How does a small protein grip a largely greasy helical surface that also carries positive charges? That is the problem posed by this site on a DUF342 domain-containing protein from a Calditrichota bacterium. Every structure and binding effect described here is predicted by computation, not measured.

Target sequence: MSTFYAFNRGMKIEFFNTARDDRPRGGFIVGDSLIYMIGEKSFHMALFNLDKVKQLELQSELFSRKIINLEEQNTLLREQIGAEQKAFQQLQLLSEEKSNISQDAIDRLHTFRRKGIFYSALLGLVGGALWIREGDGVPLQIGKPLAIAAGAVYLSFNIFN

Starting binder: SIIEQLKSLQKHLKAFDKAAEEALKTDKLSEFQRELLEFVVEEIMQEMEDEAIELIEEFEKNS

This is the structural model for those sequences.
């Protein structure tokens, strides 16, 4: 004989076993309440399953938090990569600008050399003409220094590479 | 170096200016010779001297 307790209104209700394993369950109506009786084995199984469900719910919540944290980390890393790519692009543009400025200086130097050769040839003609005419009232000390200085200027421009 | 070559050029440009200044101090140049030498110093020499200064500064900035 198995004794079961119903806690509704503090009554004890004895459950008689009808002699078969296939009928260990029963139910009674007491007032407006249905009281369902189950065997001890089934009760423990229900408690075990409820505990298992709680454990799985906690585990699922922990995995969800971990996923959120990894997504945040991924977002921060993508933003850092984007900032580094922008910084690299700016350095590339500055490097190209500096290279263009250096080429402009070289081009300006070559232009100066070409003009300088022409102008120094003109200086030489002026100095040489004054030197040649020294017998016509231009002192030797005037034309010769001019022609020599013009020649030095001409050679200075021709040495540029 | 390019800067040293430009500075050497400046030295020779100044030597021509000095020689021209001495020639202009005399009264032995014809009016045409005087005007030609003044044009050369004021226009041609000044242009070359200014460009040499600017190029030296540009190459010093980029070195």
């Amino acid at each position: 004989m198995s004794t079961f307790y119903a806690f509704n209104r503090g009554m004890k209700i004895e459950f008689f076993n009808t002699a078969r394993d296939d009928r260990p369950r029963g139910g009674f109506i007491v007032g407006d309440s249905l009281i369902y009786m189950i065997g001890e084995k089934s009760f423990h199984m229900a408690l075990f399953n409820l505990d298992k469900v709680k454990q799985l719910e906690l585990q699922s919540e922990l995995f969800s938090r971990k996923i959120i944290n990894l997504e945040e980390q991924n977002t921060l890393l993508r933003e850092q990569i984007g900032a580094e790519q922008k910084a690299f692009q700016q350095l590339q543009l500055l490097s190209e600008e500096k290279s263009n400025i250096s080429q402009d200086a070289i081009d300006r130097l070559h232009t100066f050399r070409r003009k300088g050769i022409f102008y120094s040839a003109l200086l030489g003609l002026v100095g040489g003409a004054l030197w040649i005419r020294e017998g016509d009232g231009v002192p030797l000390q005037i034309g010769k220094p001019l022609a020599i200085a013009a020649g030095a200027v001409y050679l200075s421009f021709n040495i540029f590479n | 170096s390019i800067i040293e070559q430009l500075k050497s050029l400046q030295k020779h440009l100044k030597a021509f200016d000095k020689a021209a200044e001495e020639a202009l101090k005399t009264d032995k140049l014809s009016e045409f010779q005087r005007e030609l030498l003044e044009f050369v110093v004021e226009e041609i020499m000044q242009e070359m001297e200014d460009e040499a200064i600017e190029l030296i500064e540009e190459f010093e900035k980029n070195s």

The binder has 63 residues, forming two helices joined by a loop. Numbers up to 63 refer to the binder below, and higher ones to the target. Each step mutates the best design so far.

## Step 1

Is predicted binding worse or better with A to L at position 15, I to V at 44 and E to F at 51?

Far worse. F51 still lies against the target's R108 and F112, but an uncharged ring cannot keep glutamate's salt bridge to R108. Positions 15 and 44 keep their contacts, so the lost charge pair is a plausible cause, though it is not tested alone.

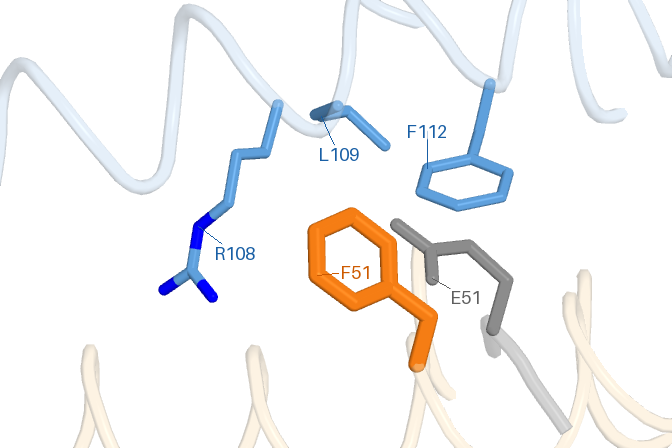
E to F at position 51 beside target R108, L109 and F112, with the old side chain gray, the new orange and the target's residues blue. The close-ups each come from a single predicted structure, whose polar contacts are dashed; only those that persist from model to model count as bonds in the text.

## Step 2

Is binding lost with F to W at position 16, I to L at 44 and L to I at 55?

Yes, it is predicted to decline. W16 keeps the same neighbors and adds a hydrogen bond to the target's L146 backbone, L44 reaches L122, and I55 retains its partners. Apart from F59 leaving target I106, the contacts do little to explain the decline.

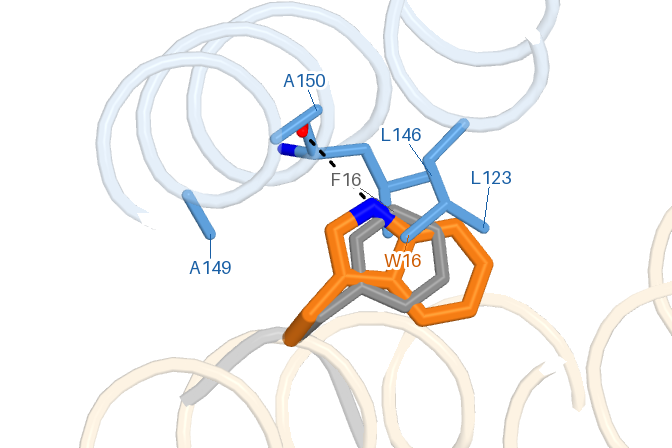
F to W at position 16 among target L123, L146, A149 and A150.

## Step 3

Is affinity likely to rise or fall with L to M at position 6, I to M at 44 and E to D at 47?

It is predicted to fall sharply. The shorter D47 loses glutamate's hydrogen bond to the target's Y119, and M44 shifts from Y119 to L123, while M6 keeps leucine's partners. Leaving that tyrosine less covered may contribute.

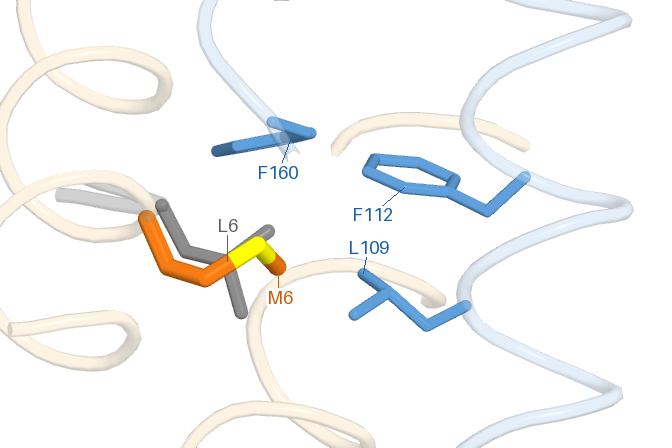
L to M at position 6 near target L109, F112 and F160.

## Step 4

L to V at position 6, L to V at 13 and E to R at 47: gain, loss or wash?

A large predicted loss, with no reliable placement of the binder. Beforehand, L6 meets the target's F112 and F160, L13 meets V153, and E47 hydrogen-bonds to Y119. Valine is shorter than leucine and less suited to helices, which may matter here.

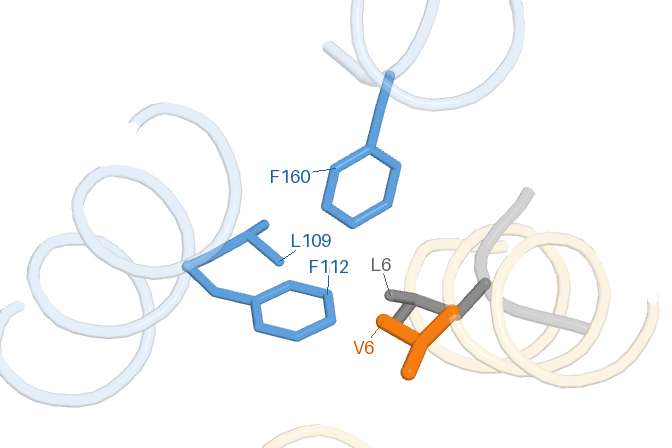
L to V at position 6, with target L109, F112 and F160.

## Step 5

Would A to M at position 52, L to M at 55 and E to V at 58 be preferred over the best design so far?

No, the starting design is predicted to bind better. All three positions keep their target partners, but nearby E51 switches its salt bridge from R108 to K115, and M48 trades F112 for L123. The methionines may be displacing their neighbors.

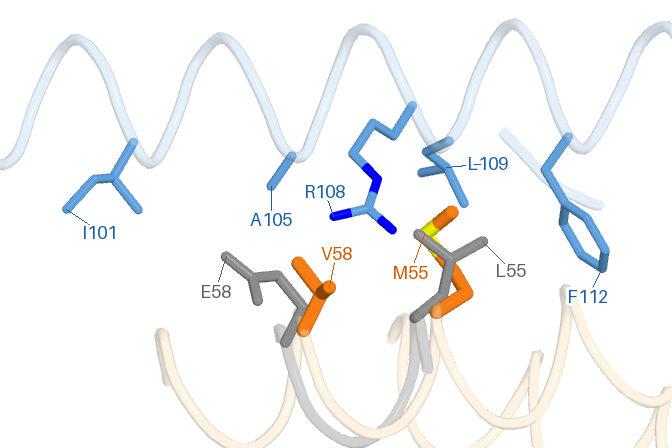
L to M at position 55 and E to V at 58 near target A105, R108, L109 and F112.

## Step 6

Is modelled binding worse or better with L to Y at position 6, L to I at 13 and A to S at 52?

Much worse, and the complex is too uncertain to show new contacts. L6 and A52 both rest against the target's F112, so adding hydroxyl groups there may be costly. Changing the branching of L13, beside target V153, could also contribute.

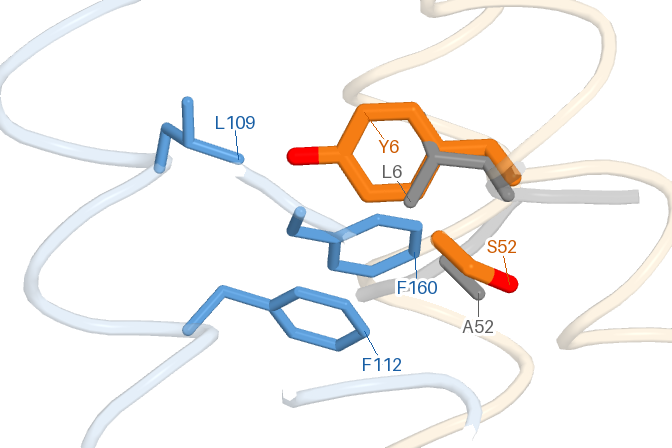
L to Y at position 6 and A to S at 52, with target L109, F112 and F160.

## Step 7

Is binding lost with M to I at position 48, E to K at 51 and N to Q at 62?

Yes, predicted binding drops steeply, and no dependable arrangement emerges. Flexible M48 ordinarily fits among the target's F112, Y119 and F157, whereas N62 is peripheral. Isoleucine may fit those rings poorly, and lysine replaces R108's acidic partner with a like charge.

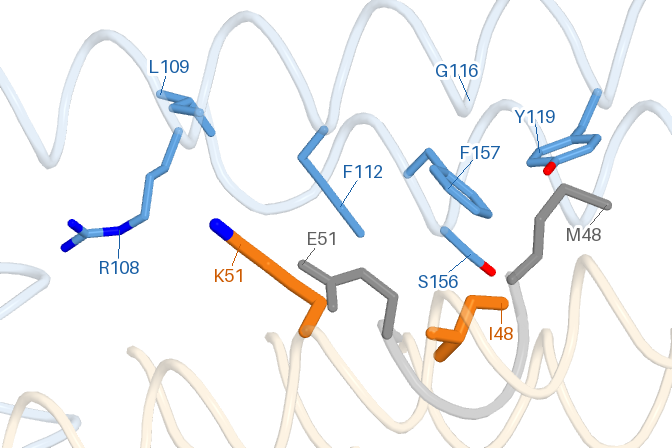
M to I at position 48 and E to K at 51, with target R108, F112, Y119 and F157.

## Step 8

Is a variant with V to Y at position 40, I to L at 44 and E to W at 54 likely to gain or lose affinity?

It is predicted to gain, and all three mutations carry forward. Y40 settles against the target's L123, which valine only grazes, and L44 stays on Y119. W54 gives up a salt bridge to R108 but lies against both R108 and A105. In the loop, K28 gains hydrogen bonds to target R133 and L140.

The larger rings plausibly cover more surface, and tryptophan can pair well with arginine's flat charged group. No single mutation can take the credit.

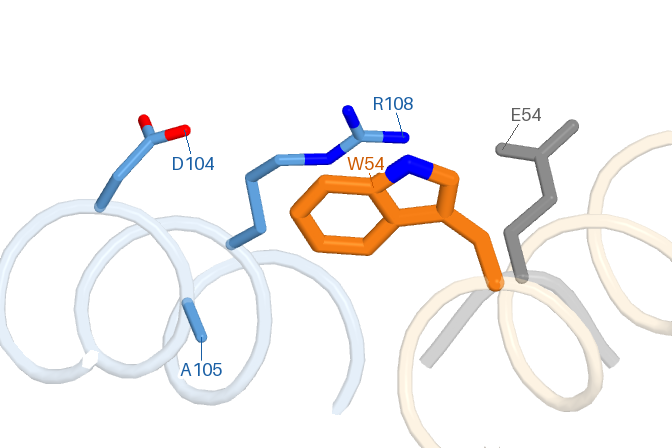
E to W at position 54 beside target D104, A105 and R108.

## Step 9

K to E at position 28, Q to M at 33 and A to Y at 52: gain, loss or wash?

A heavy predicted loss. E28 lacks lysine's hydrogen bonds to the target's R133 and L140, and M33 only brushes V126. Despite its size, Y52 makes less contact with F112 than alanine does, suggesting that the ring does not fit there.

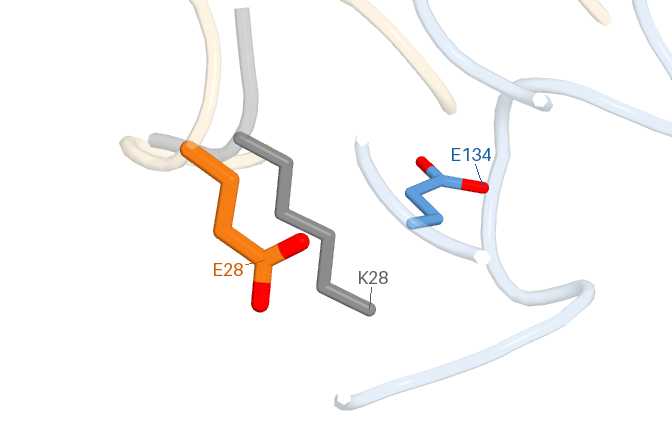
K to E at position 28 near target E134, with the old binder laid onto the new pose.

## Step 10

Would H to P at position 12, W to E at 54 and N to Q at 62 be preferred for engaging the target?

No, the best design so far is predicted to bind far better. P12 still meets the target's A152 and V153, but proline lacks a backbone NH and may distort the first helix. E54 recovers the R108 salt bridge while giving up tryptophan's contact with A105. Q62 reaches S102, evidently without compensating.

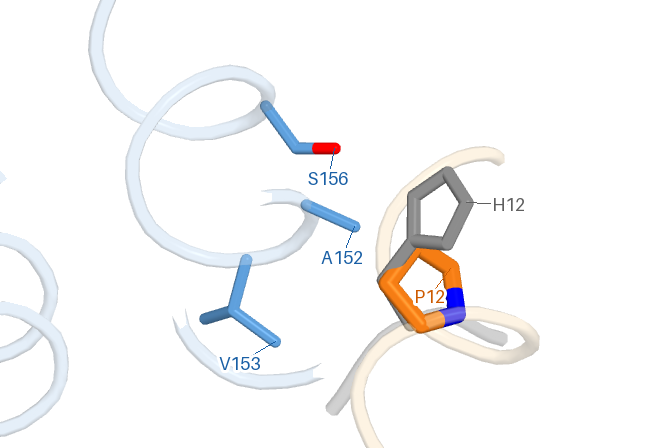
H to P at position 12 beside target A152, V153 and S156.

## Step 11

Is predicted binding worse or better with Q to F at position 5, A to Y at 23 and K to Y at 28?

Far worse, with no trustworthy bound structure. Before mutation, Q5 meets the target's F160, A23 skims I142 and L146, and K28 hydrogen-bonds to R133 and L140. Two tyrosines in and near the binder's loop might crowd this region.

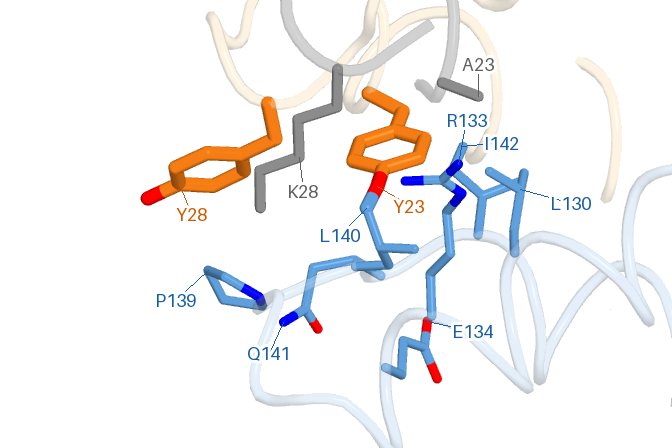
K to Y at position 28 and A to Y at 23, with target L130, R133, L140 and I142.

## Step 12

Is binding lost with E to Q at position 22, T to S at 26 and L to G at 44?

No, predicted binding improves, and these mutations carry forward. Q22 makes a faint new contact with the target's I142, and S26 stays against it. G44 nearly loses touch with Y119, but the binder's Y40 and M48 now meet that ring, and F16 reaches S120.

Glycine usually destabilizes helices, yet removing this side chain may let its neighbors close around Y119. The other two mutations could also account for the gain.

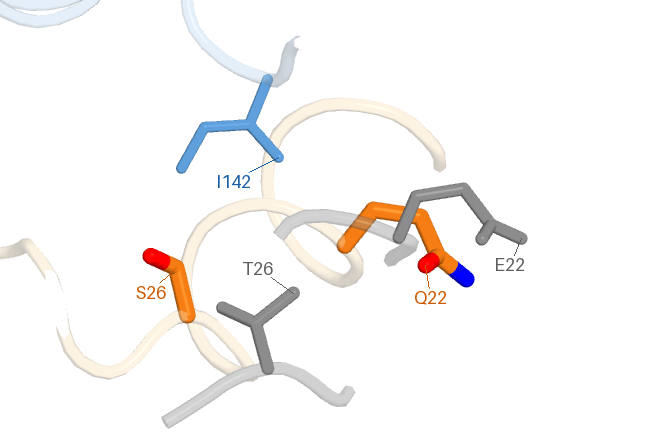
T to S at position 26 and E to Q at 22 near target I142.

## Step 13

Is affinity likely to rise or fall with K to E at position 28, E to Q at 47 and F to M at 59?

A steep fall is expected. In the best design so far, E47 forms a salt bridge with the target's K115, whereas neutral Q47 has no lasting contact. M59 only grazes L109, where phenylalanine sits firmly. E28 actually gains contact with I142 and a backbone hydrogen bond to R133, so the second helix seems the likelier source of trouble.

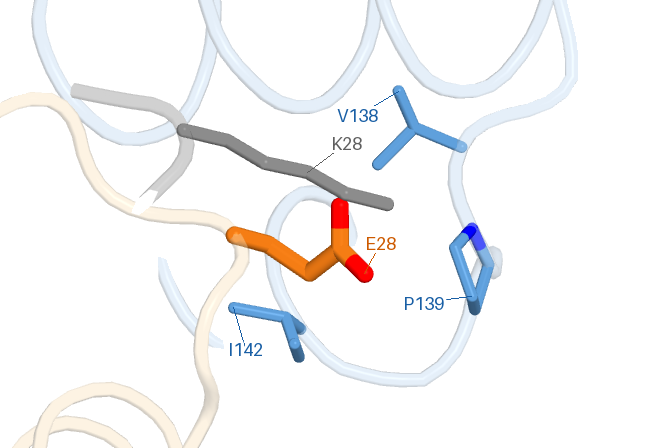
K to E at position 28 near target V138, P139 and I142.

## Step 14

L to Y at position 6, F to Y at 16 and A to E at 20: gain, loss or wash?

A large computed loss, leaving the binder's position uncertain. F16 occupies a mostly nonpolar target pocket including L123, L146 and A150, with A20 at its edge, while L6 meets F160. Hydroxyls and a charge would probably shed water here without finding good replacement partners.

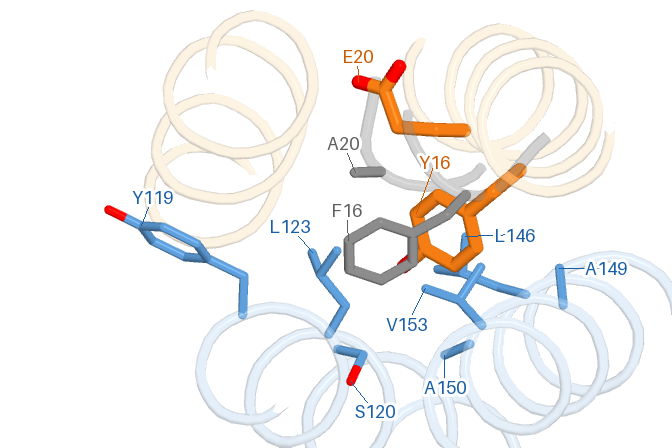
F to Y at position 16 and A to E at 20, with target S120, L123, L146 and A150.

## Step 15

Would I to S at position 2, E to R at 47 and F to M at 59 be preferred over the best design so far?

No, predicted binding is much weaker, and the binder cannot be placed reliably. F59 and, faintly, I2 touch the target's L109, so replacing both may expose it. Arginine at 47 could also turn attraction to K115 into repulsion.

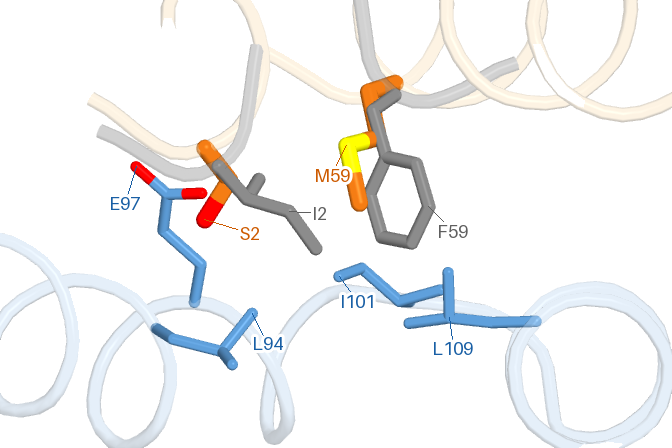
F to M at position 59 and I to S at 2 near target I101 and L109, with the variant laid onto the earlier design's pose.

## Step 16

Is computed binding worse or better with Q to E at position 5, L to F at 36 and W to E at 54?

Far worse, although E5 adds contact with the target's I159 and F36 adds L123. E54 again exchanges tryptophan's coverage of A105 and R108 for a salt bridge. That exchange, or the new charge beside nonpolar I159 and F160, may outweigh the additions.

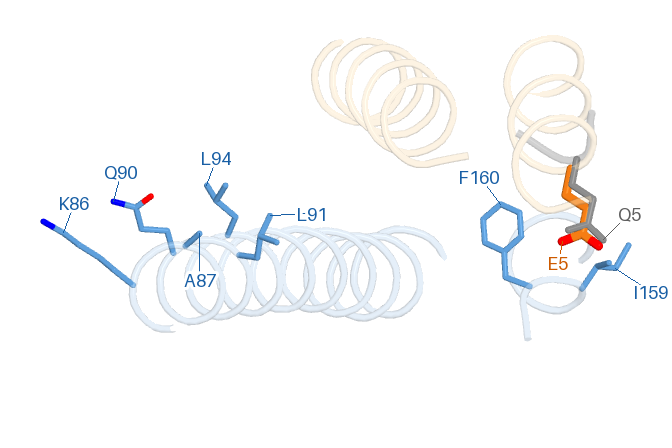
Q to E at position 5, with target K86, Q90, I159 and F160.

## Step 17

Is binding lost with Q to Y at position 5, L to W at 9 and Q to F at 33?

Yes, modelled binding declines. W9 extends to the target's L109 and R113 and hydrogen-bonds to the S156 backbone, while Y5 adds I159 and F33 adds A129. However, L6 leaves F160 and M48 leaves F157, so the new rings may gain ground at the expense of an existing fit.

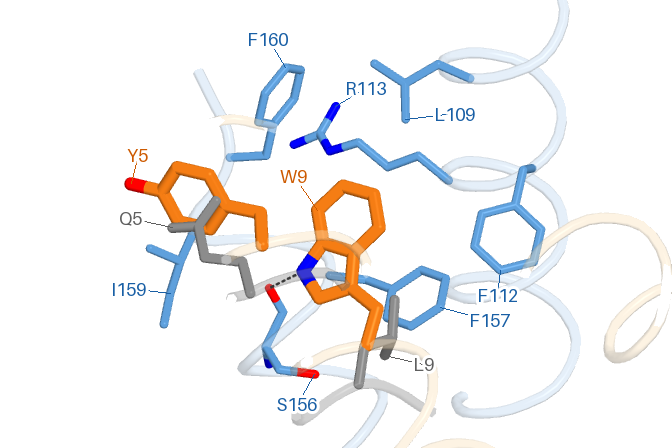
L to W at position 9 and Q to Y at 5 among target F112, S156, F157, I159 and F160.

## Step 18

Is a variant with Q to L at position 5, A to M at 23 and K to R at 28 likely to gain or lose affinity?

It is predicted to lose affinity. L5 adds the target's I159, M23 reaches V126, G127 and L130, and R28 forms a salt bridge with E134 and a hydrogen bond to the L140 backbone. Against that, L29 leaves L130 and F59 leaves L109. These contacts do not clearly explain the loss.

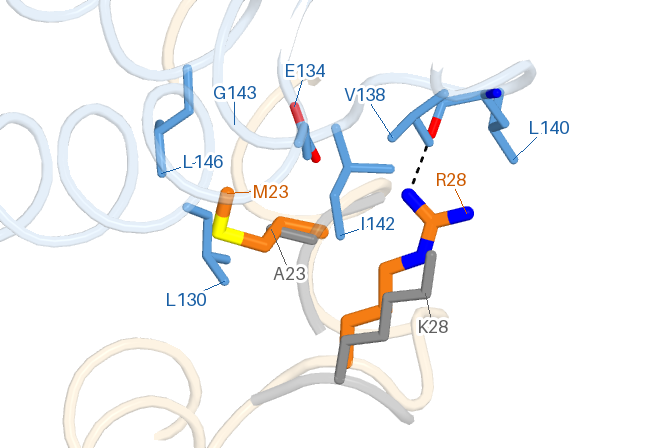
A to M at position 23 and K to R at 28 near target L130, E134, L140 and I142.

## The resulting design

Which design comes out best overall?

The one from step 12, which is predicted to bind better than the start. It carries Q22, S26, Y40, G44 and W54.

Final binder: SIIEQLKSLQKHLKAFDKAAEQALKSDKLSEFQRELLEFYVEEGMQEMEDEAIWLIEEFEKNS

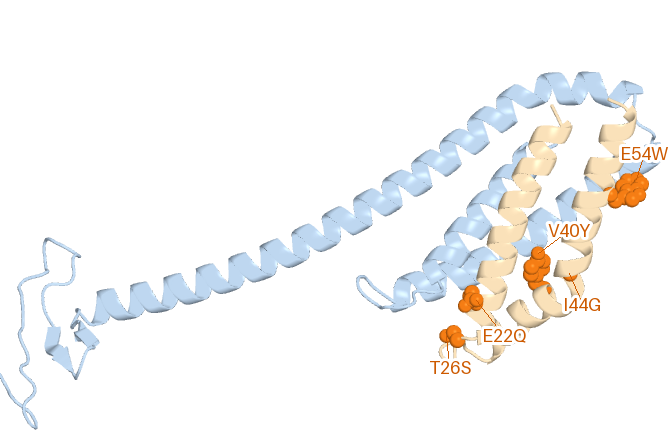
The whole final complex, with the target pale blue, the binder pale orange and side chains that differ from the start as orange spheres.

What does this target want from a binder?

The predictions favor a continuous nonpolar face across both helices. On the first, L6 and L9 meet the target's F160, L9 also reaches F112 and F157, and F16 fills the pocket around L123, L146 and A150. On the second, flexible M48, small A52 and L55 surround target F112, while F59 covers L109. Aromatic F39 and Y40 lie against target Y119, with no side chain needed at 44 in this combination.

Near the target's positive charges, the favored design pairs acidic E47 with K115 and E51 with R108, and lays W54 against R108 and A105. Variants fare worse when they neutralize or reverse those acids, add polar groups to the nonpolar face, put proline in the first helix or enlarge residues that already fit. Since mutations always come in groups, these preferences are inferences, but extra contacts alone repeatedly fail to improve predicted binding.